# Mutations in a minibinder against cyanobacterial adenylate kinase

The starting design is a 71-residue, four-helix minibinder against adenylate kinase from Cyanobacteriota. All effects on binding, like the structures behind them, are computed rather than measured.

Target: MILGGPGSGKSTQARQLCRHLGIVEISSGNILRRAIAAQTDLGRKAQPYVEKGELVPDEILIEFMRQRLLEPDTVKGWVLEGYPRTAFQAEELDFLLEDLNQQLDWAIYLTVPESVMMTRSVARYVPSEQTPPTQNQAQDSTPSTKSRLDDHPEIVPRRIQLFYERTVPILEYYDYRQKLLTINGDQPPEQVQQNIWHKLELDD

Starting design: GEEEAKAKFREAVEMAVANQGSVYAVPYHYAKYGITKEMFVQVYYSVSDPKQKDLLLEAYDFIFGSEDDDQ

The predicted pose of the binder on its target:
């Protein structure tokens, strides 16, 4: 799995790693939503909790993960996103993987300074004065921002705080088990990629 | 209409917070009420409760994938 705060580049690195290895990226949020829409047995079990805004029981969530990890497209490996979200769920995942005669290879943590997270996120929000000129720049004078909530400067500090609050217990869980791989994300994407591949011994 | 859909979505977020709830509730109700991304943002700015705002921010990343533009 790959972990990182806003502006860390984790989505870019996850896609590059999956492409290089010929493996799939698994989104936990999509698994649950699709199962409810399809009215699978597990989808129907989860639906009452989701409708009421209650926590989905961990035994239901782990069964979603089991069914996904048994699918043929995961045989060569996978990168998991959005689960675990707690240290307890991280432990549940390890038990599931043991049952499948697997183990998590790495939890990769892309580190960036808070100021870099802020700068990268805000750069997308800044009005287009520094953007290549278009015929509409003077007339349009609207910020080139729009509905992108997570790039709004007043919101980014809160997103960073929520990331740390959620993620630190997971980082501690995997670090204690010698499964945490910390990579400096404050570099050009190619350098971050090379550092990841080197640490995973994927240099060919 | 649109205002009714936003009101129902706001109630679902409020109910989820009251139940110490799963972030998964938000994507479910988002789809159920046909909420657009613009309507989601309008709801975010209309709520005053910090816990509701926080749940919406976590769900935003779940629904829209906030990291796609990190490059």
């Amino acid at each position: 799995m790959i972990l990182g705060g806003p502006g860390s580049g984790k989505s870019t690195q996850a896609r590059q790693l999956c492409r290089h290895l010929g493996i799939v990226e698994i989104s936990s949020g999509n698994i649950l939503r699709r199962a409810i829409a399809a009215q699978t047995d597990l989808g129907r079990k989860a639906q009452p909790y989701v409708e009421k805004g209650e926590l989905v029981p961990d035994e239901i969530l782990i069964e979603f993960m089991r069914q996904r990890l048994l699918e043929p497209d995961t045989v060569k490996g996978w990168v998991l996103e959005g689960y675990p979200r707690t240290a307890f769920q991280a432990e549940e995942l390890d038990f599931l993987l043991e049952d499948l005669n697997q183990q998590l290879d790495w939890a990769i943590y892309l580190t960036v300074p808070e100021s870099v997270m802020m700068t990268r996120s805000v750069a997308r929000y800044v009005p287009s004065e520094q953007t290549p000129p278009t015929q509409n720049q003077a007339q349009d004078s609207t910020p080139s921002t729009k509905s992108r909530l997570d790039d709004h400067p007043e919101i980014v500090p809160r997103r960073i705080q929520l990331f740390y609050e959620r993620t630190v217990p997971i980082l501690e869980y995997y670090d204690y088990r010698q499964k945490l791989l910390t990579i400096n994300g404050d570099q050009p994407p190619e350098q971050v990629q090379q550092n990841i591949w080197h640490k995973l011994e994927l240099d060919d | 209409g649109e205002e009714e859909a936003k009101a129902k979505f706001r109630e679902a977020v409020e109910m989820a917070v009251a139940n110490q709830g799963s972030v998964y509730a938000v994507p479910y109700h988002y789809a159920k009420y046909g909420i657009t991304k613009e309507m989601f943002v309008q709801v975010y700015y209309s709520v005053s409760d910090p816990k509701q705002k926080d749940l919406l921010l976590e769900a935003y990343d779940f629904i829209f994938g906030s990291e796609d533009d990190d490059q």

Binder helices 1 and 2 sit against target Val50 to Leu55. Helices 3 and 4 surround target Leu149, and helix 4 forms salt bridges with target Arg85, Arg158, Arg159 and Arg166. Below, mutated residues belong to the binder and their contact partners to the target. Each candidate is compared with its parent, the best design so far.

## Ser22 to Gly and Tyr45 to His

Loop residue Ser22 touches target Leu55 and shares a backbone hydrogen bond with Gly53, while Tyr45, in helix 3, rests on Leu149 and Ile155. The candidate is a better predicted binder and becomes the parent. Both new residues only graze the target, and binder Gly21 takes over the Gly53 bond. Glycine may let the loop settle more comfortably, although neither mutation is isolated.

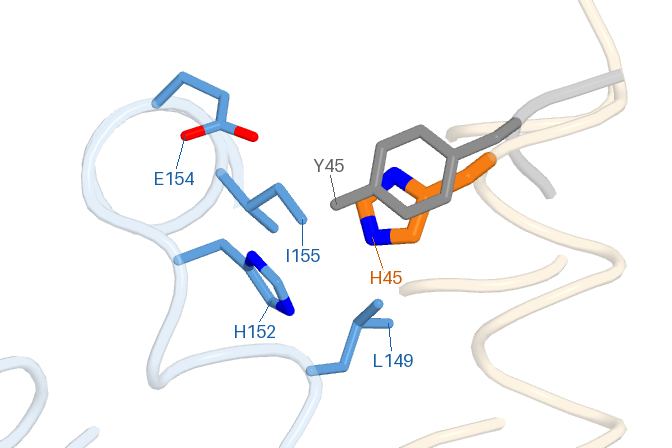
Tyr45 to His near target Leu149, His152 and Ile155, with the old side chain gray, the new one orange and target residues blue. Throughout, dashed lines are the polar contacts of just the one model drawn; the text goes by what most predictions agree on, which may be fewer bonds.

## Val23 to Trp and Asp68 to Gln

Val23, in helix 2, touches target Arg85; Asp68, in the tail, pairs with Arg148 and Arg159. This combination is computed to be unfavorable and is dropped. Trp23 still meets Arg85, but Gln68 finds no lasting partner, so the lost salt bridges may contribute.

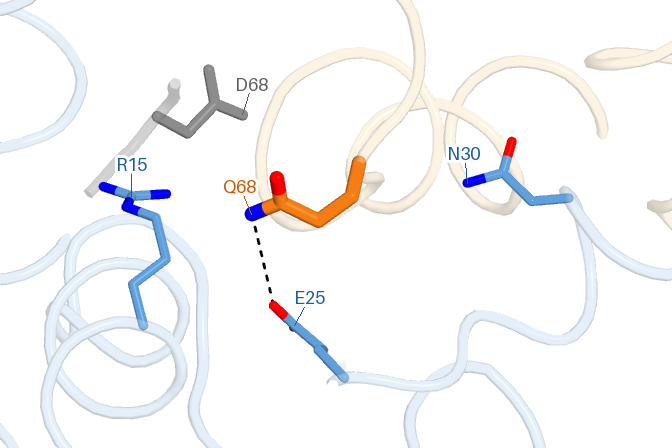
Asp68 to Gln, with the old binder overlaid on the new pose and target Arg15, Glu25 and Asn30 drawn.

## Ala16 to Thr and Ala31 to Asn

Ala16, in helix 1, lies against target Gly53, and Ala31, in helix 2, brushes Arg33. The pair is computed to be favorable and is carried forward. Both contacts persist, and binder Pro27 now reaches Arg33. A snugger fit is plausible, but the contacts explain little.

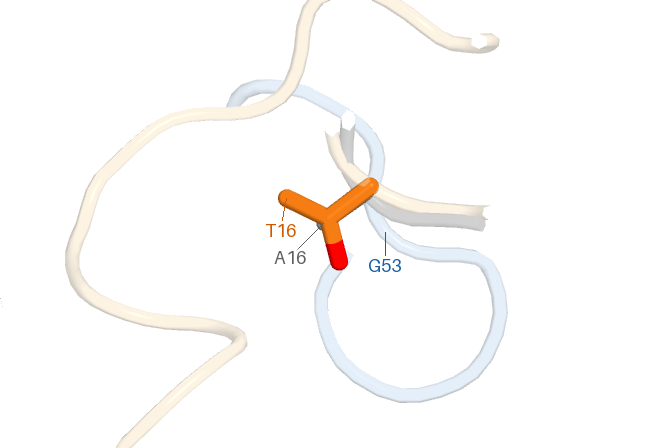
Ala16 to Thr beside target Gly53.

## Met15 to Arg, Lys37 to Arg and His45 to Tyr

Met15, in helix 1, contacts target Lys52; in helix 3, Lys37 lies near Arg148 and His45 touches His152. The result is a poorer predicted binder, so the parent stays. Tyr45 hydrogen-bonds to His152 and Glu154, and Arg37 remains near Arg148. Binder Arg15 bonds to the Glu51 backbone, while binder His29 stops doing so. Placing a positive charge beside Lys52 may offset the gains.

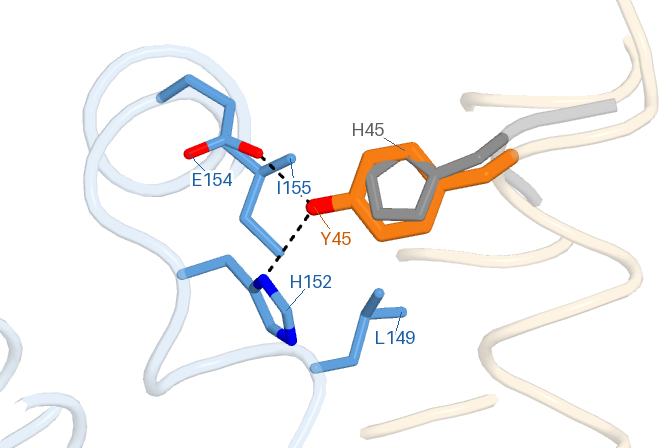
His45 to Tyr among target Leu149, His152, Glu154 and Ile155.

## Gly21 to Pro and Asp54 to Gly

Gly21 makes the loop's backbone bond to target Gly53, and Asp54, in helix 4, pairs with Arg158 and touches Leu162. This candidate is a far poorer predicted binder and is discarded. It cannot be placed reliably on the target. Proline restricts the backbone and lacks an amide hydrogen, while glycine removes a charge and tends to loosen helices; either could be responsible.

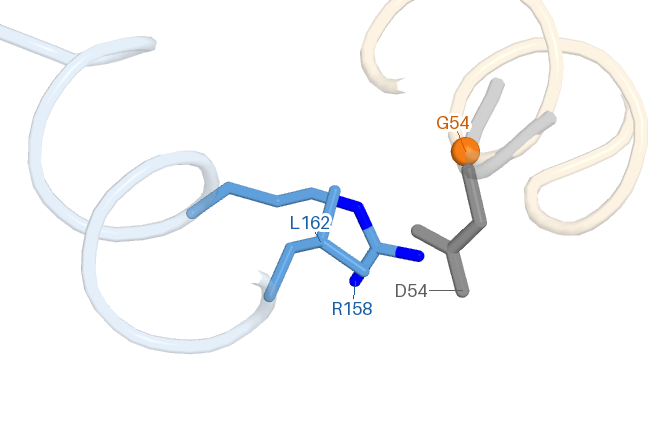
Asp54 to Gly, with target Arg158 and Leu162.

## Ala25 to Leu and Tyr28 to Leu

In helix 2, Ala25 touches target Val50, while Tyr28 covers Ile36 and Val50 and hydrogen-bonds to Glu51. The mutations are computed to be strongly unfavorable, and neither is kept. Leu25 reaches Gly53, and Leu28 meets Leu32, Arg33 and Val50 without the hydrogen bond. Binder Thr16 and Tyr24 also lose contacts, suggesting that the new shapes disturb how the helices sit.

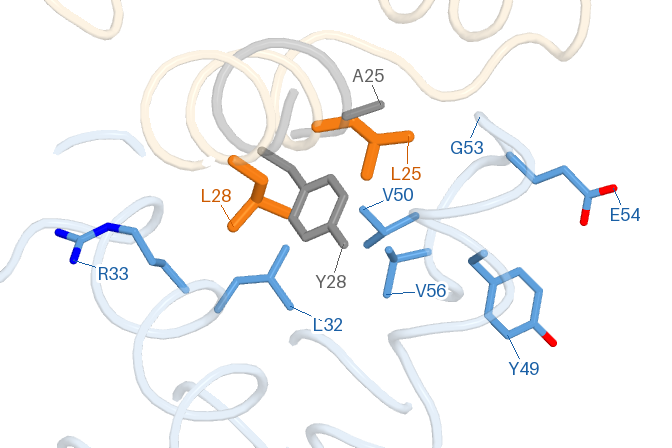
Ala25 to Leu and Tyr28 to Leu near target Leu32, Arg33, Val50 and Gly53.

## Pro27 to Asp, Lys37 to Arg and His45 to Tyr

Pro27, in helix 2, rests on target Arg33, Lys37 lies near Arg148, and His45 touches His152. A better predicted binder results and becomes the parent. Asp27 forms a salt bridge with Arg33, Arg37 lies against Arg148 despite their like charges, and Tyr45 bonds to His152 and Glu154. The latter two mutations also appeared in the unfavorable candidate with Met15 to Arg, so the difference probably reflects the new salt bridge, the retention of Met15, or both.

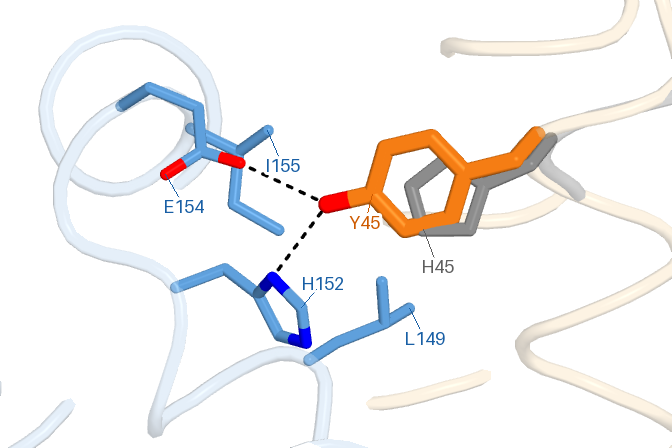
His45 to Tyr beside target His152 and Glu154.

## Ala25 to Ile and Phe62 to Tyr

Ala25 sits against target Val50 and Gly53, and Phe62, in helix 4, against Gly29, Gly82 and Arg85. The candidate is a much poorer predicted binder and is set aside. Ile25 extends to Glu54, and Tyr62 hydrogen-bonds to Ser28 and the Gly29 backbone, while binder Tyr24 loses Ser28. As with Leu25, binder Thr16 leaves Gly53, which suggests crowding at position 25, though the added hydroxyl may also matter.

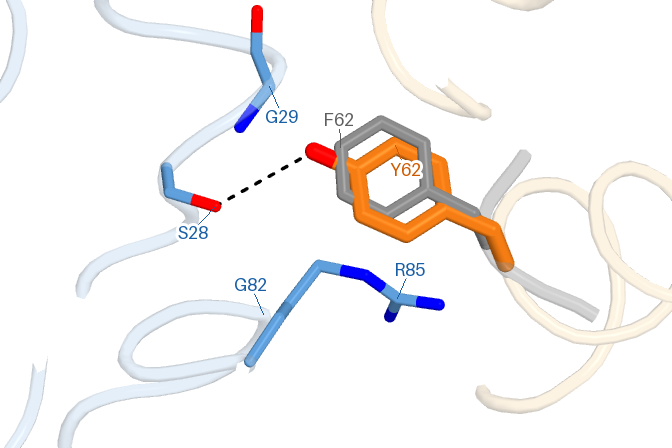
Phe62 to Tyr among target Ser28, Gly29, Gly82 and Arg85.

## Asp68 to Met and Asp69 to Thr

In this parent's tail, Asp68 lies near the like-charged target Asp150, and Asp69 hydrogen-bonds to Thr12. Predicted binding is essentially unchanged, and the parent stays. Met68 touches Arg148, while Thr69 skims Gly7 and Asp150. Relief of repulsion may balance the lost bond.

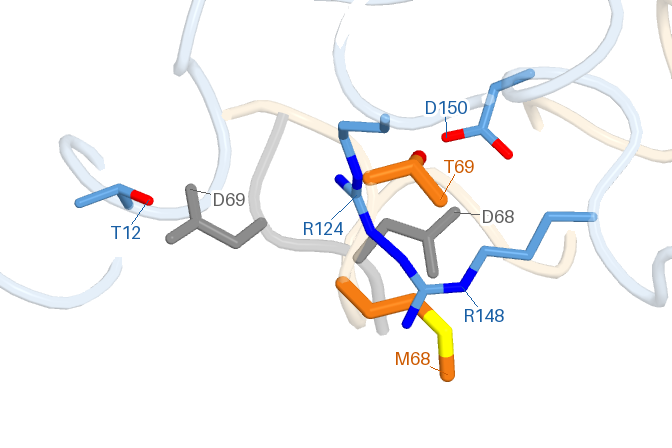
Asp68 to Met and Asp69 to Thr near target Thr12, Arg148 and Asp150.

## Ile35 to Leu and Tyr45 to Phe

Loop residue Ile35 has no stable partner, whereas Tyr45 bonds to target His152 and Glu154. The pair is computed to be roughly neutral and is not adopted. Leu35 stays off the interface, and Phe45 contacts Leu149, His152 and Ile155, perhaps trading hydrogen bonds for nonpolar packing.

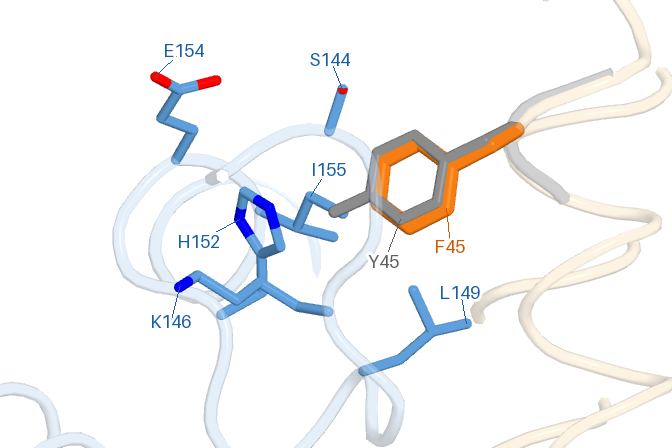
Tyr45 to Phe near target Leu149, His152, Glu154 and Ile155.

## Gln20 to Gly and Tyr45 to Phe

Loop residue Gln20 grazes target Gly53 and Leu55, and Tyr45 engages His152 and Glu154. This is a comparable predicted binder, leaving the parent in place. Gly20 remains peripheral, and Phe45 touches only His152, so the tyrosine's hydrogen bonds appear dispensable even without extra packing.

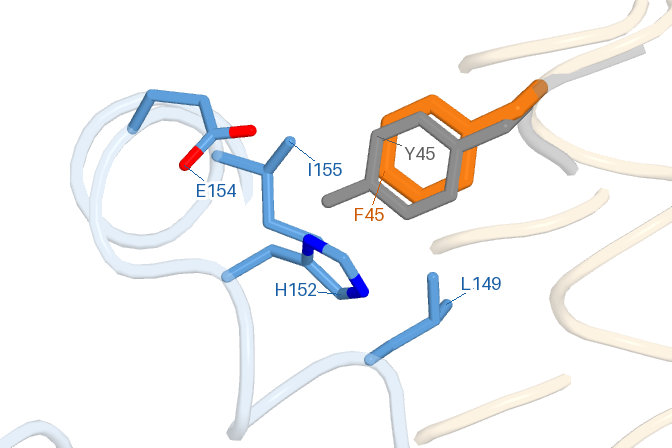
Tyr45 to Phe beside target His152 and Glu154.

## Met15 to Leu and Tyr45 to Asn

Met15 leans on target Lys52, and Tyr45 bonds to His152 and Glu154. Computed binding stays about level, and neither mutation is retained. Leu15 preserves the Lys52 contact, while Asn45 has no steady partner, suggesting that position 45 contributes little.

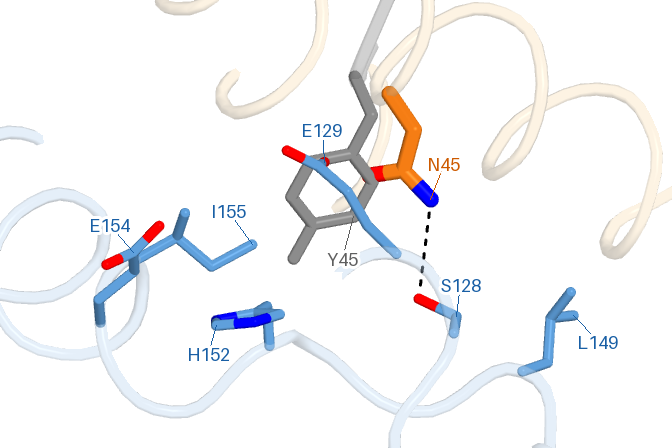
Tyr45 to Asn, with target Leu149, His152, Glu154 and Ile155.

## Phe40 to His and Val41 to Ile

In helix 3, Phe40 has no persistent target contact in this parent, and Val41 touches Leu149. The combination is computed to be highly unfavorable and is dropped. No dependable binding pose emerges, so contacts cannot explain the result. Polar histidine might weaken the binder's own core, or isoleucine might crowd Leu149.

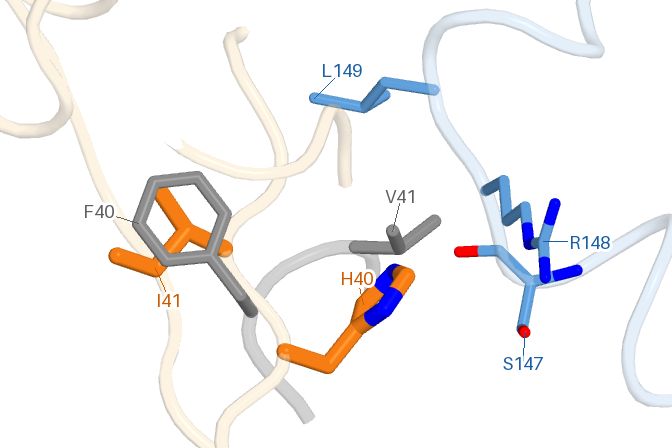
Phe40 to His and Val41 to Ile, overlaid on the parent's pose near target Ser147, Arg148 and Leu149.

## Gln20 to Gly and Tyr45 to His

Gln20 lightly contacts target Gly53 and Leu55, while Tyr45 bonds to His152 and Glu154. Predicted binding is about the same, so the parent remains. Both replacements make only glancing contacts. This tolerance suggests that Gly22, rather than His45, accounts for the first candidate's gain.

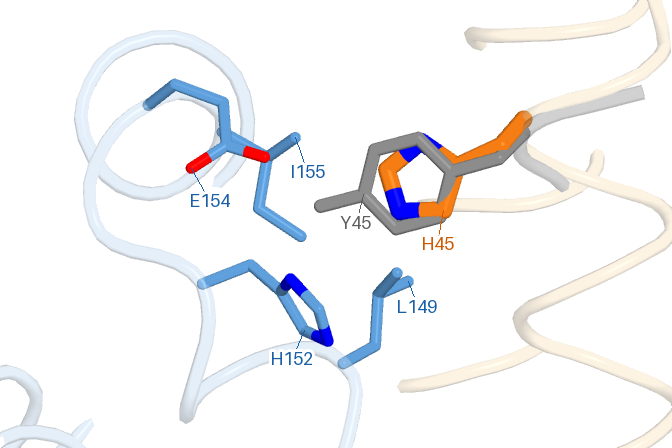
Tyr45 to His near target His152 and Glu154.

## Asp27 to Pro, Asn31 to Ala and Ser66 to Asp

Asp27 and Asn31 both contact target Arg33, and Ser66, in helix 4, brushes Ser11, Arg15 and Glu81. Together the mutations give a far poorer predicted binder, which is not kept. Ala31 still touches Arg33, but Pro27 scarcely does, and Asp66 pairs with Lys10. Losing the Arg33 salt bridge and returning proline to a helix are plausible causes, though no mutation is isolated.

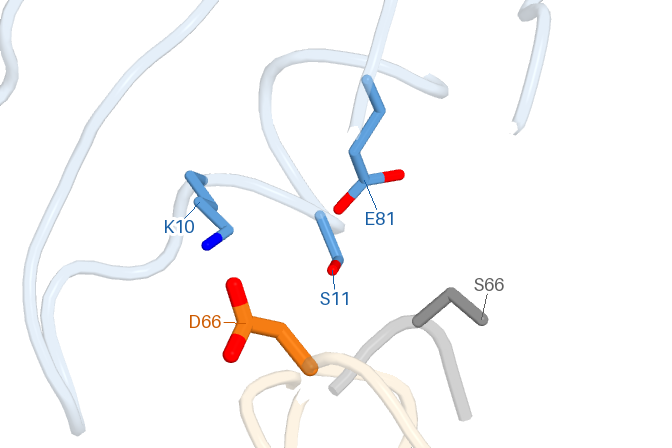
Ser66 to Asp near target Lys10, Ser11 and Glu81.

## Asp54 to His and Glu58 to Phe

In helix 4, Asp54 pairs with target Arg158, and Glu58 with Arg85 and Arg166. The candidate is a poorer predicted binder and does not replace the parent. His54 hydrogen-bonds to Arg158 and Phe58 rests on Leu162, but these contacts probably cannot replace salt bridges on such a basic surface.

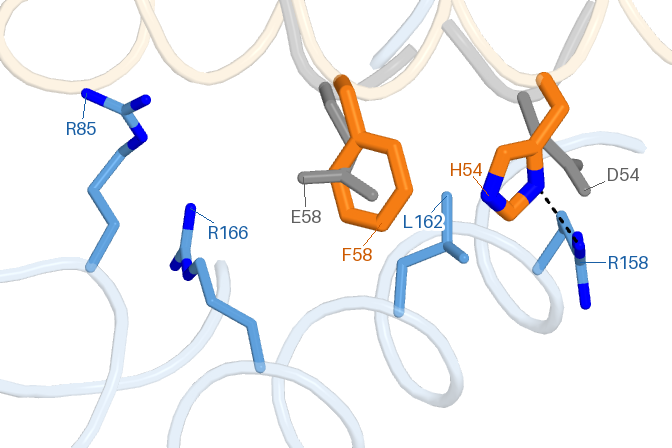
Asp54 to His and Glu58 to Phe among target Arg85, Arg158, Leu162 and Arg166.

## The resulting design and its interface

The best design combines Ala16 to Thr, Ser22 to Gly, Pro27 to Asp, Ala31 to Asn and Lys37 to Arg, with position 45 back at tyrosine. It is a far better predicted binder than the start.

Final design: GEEEAKAKFREAVEMTVANQGGVYAVDYHYNKYGITREMFVQVYYSVSDPKQKDLLLEAYDFIFGSEDDDQ

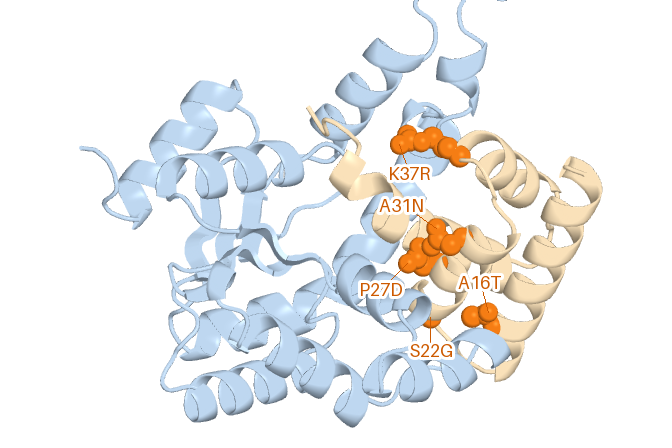
The final complex, with the target pale blue, the binder pale orange and side chains that differ from the start as orange spheres.

The predictions favor acidic binder residues facing target arginines: Asp27 at Arg33, Asp54 at Arg158, and Glu58 at Arg85 and Arg166. Asp61, never varied, likewise meets Arg159. Against target Val50 to Gly53, they favor a glycine-rich loop at binder positions 21 and 22, a small Ala25 and a hydrogen-bonding Tyr28, with a nonpolar residue at 15. Binder Val41, Tyr44, Leu57 and Tyr60 supply hydrophobic packing around target Leu149, while binder Phe62 covers target Gly29 and Gly82. Binder positions 20, 35 and 45 appear tolerant.

Because the mutations come in groups, preferences at single positions remain inferences. With that caveat, the predictions argue against bulk at binder position 25, proline at 21 or 27, positive charge at 15, altering Phe40 and Val41 together, and removing the acids that meet the target's arginines.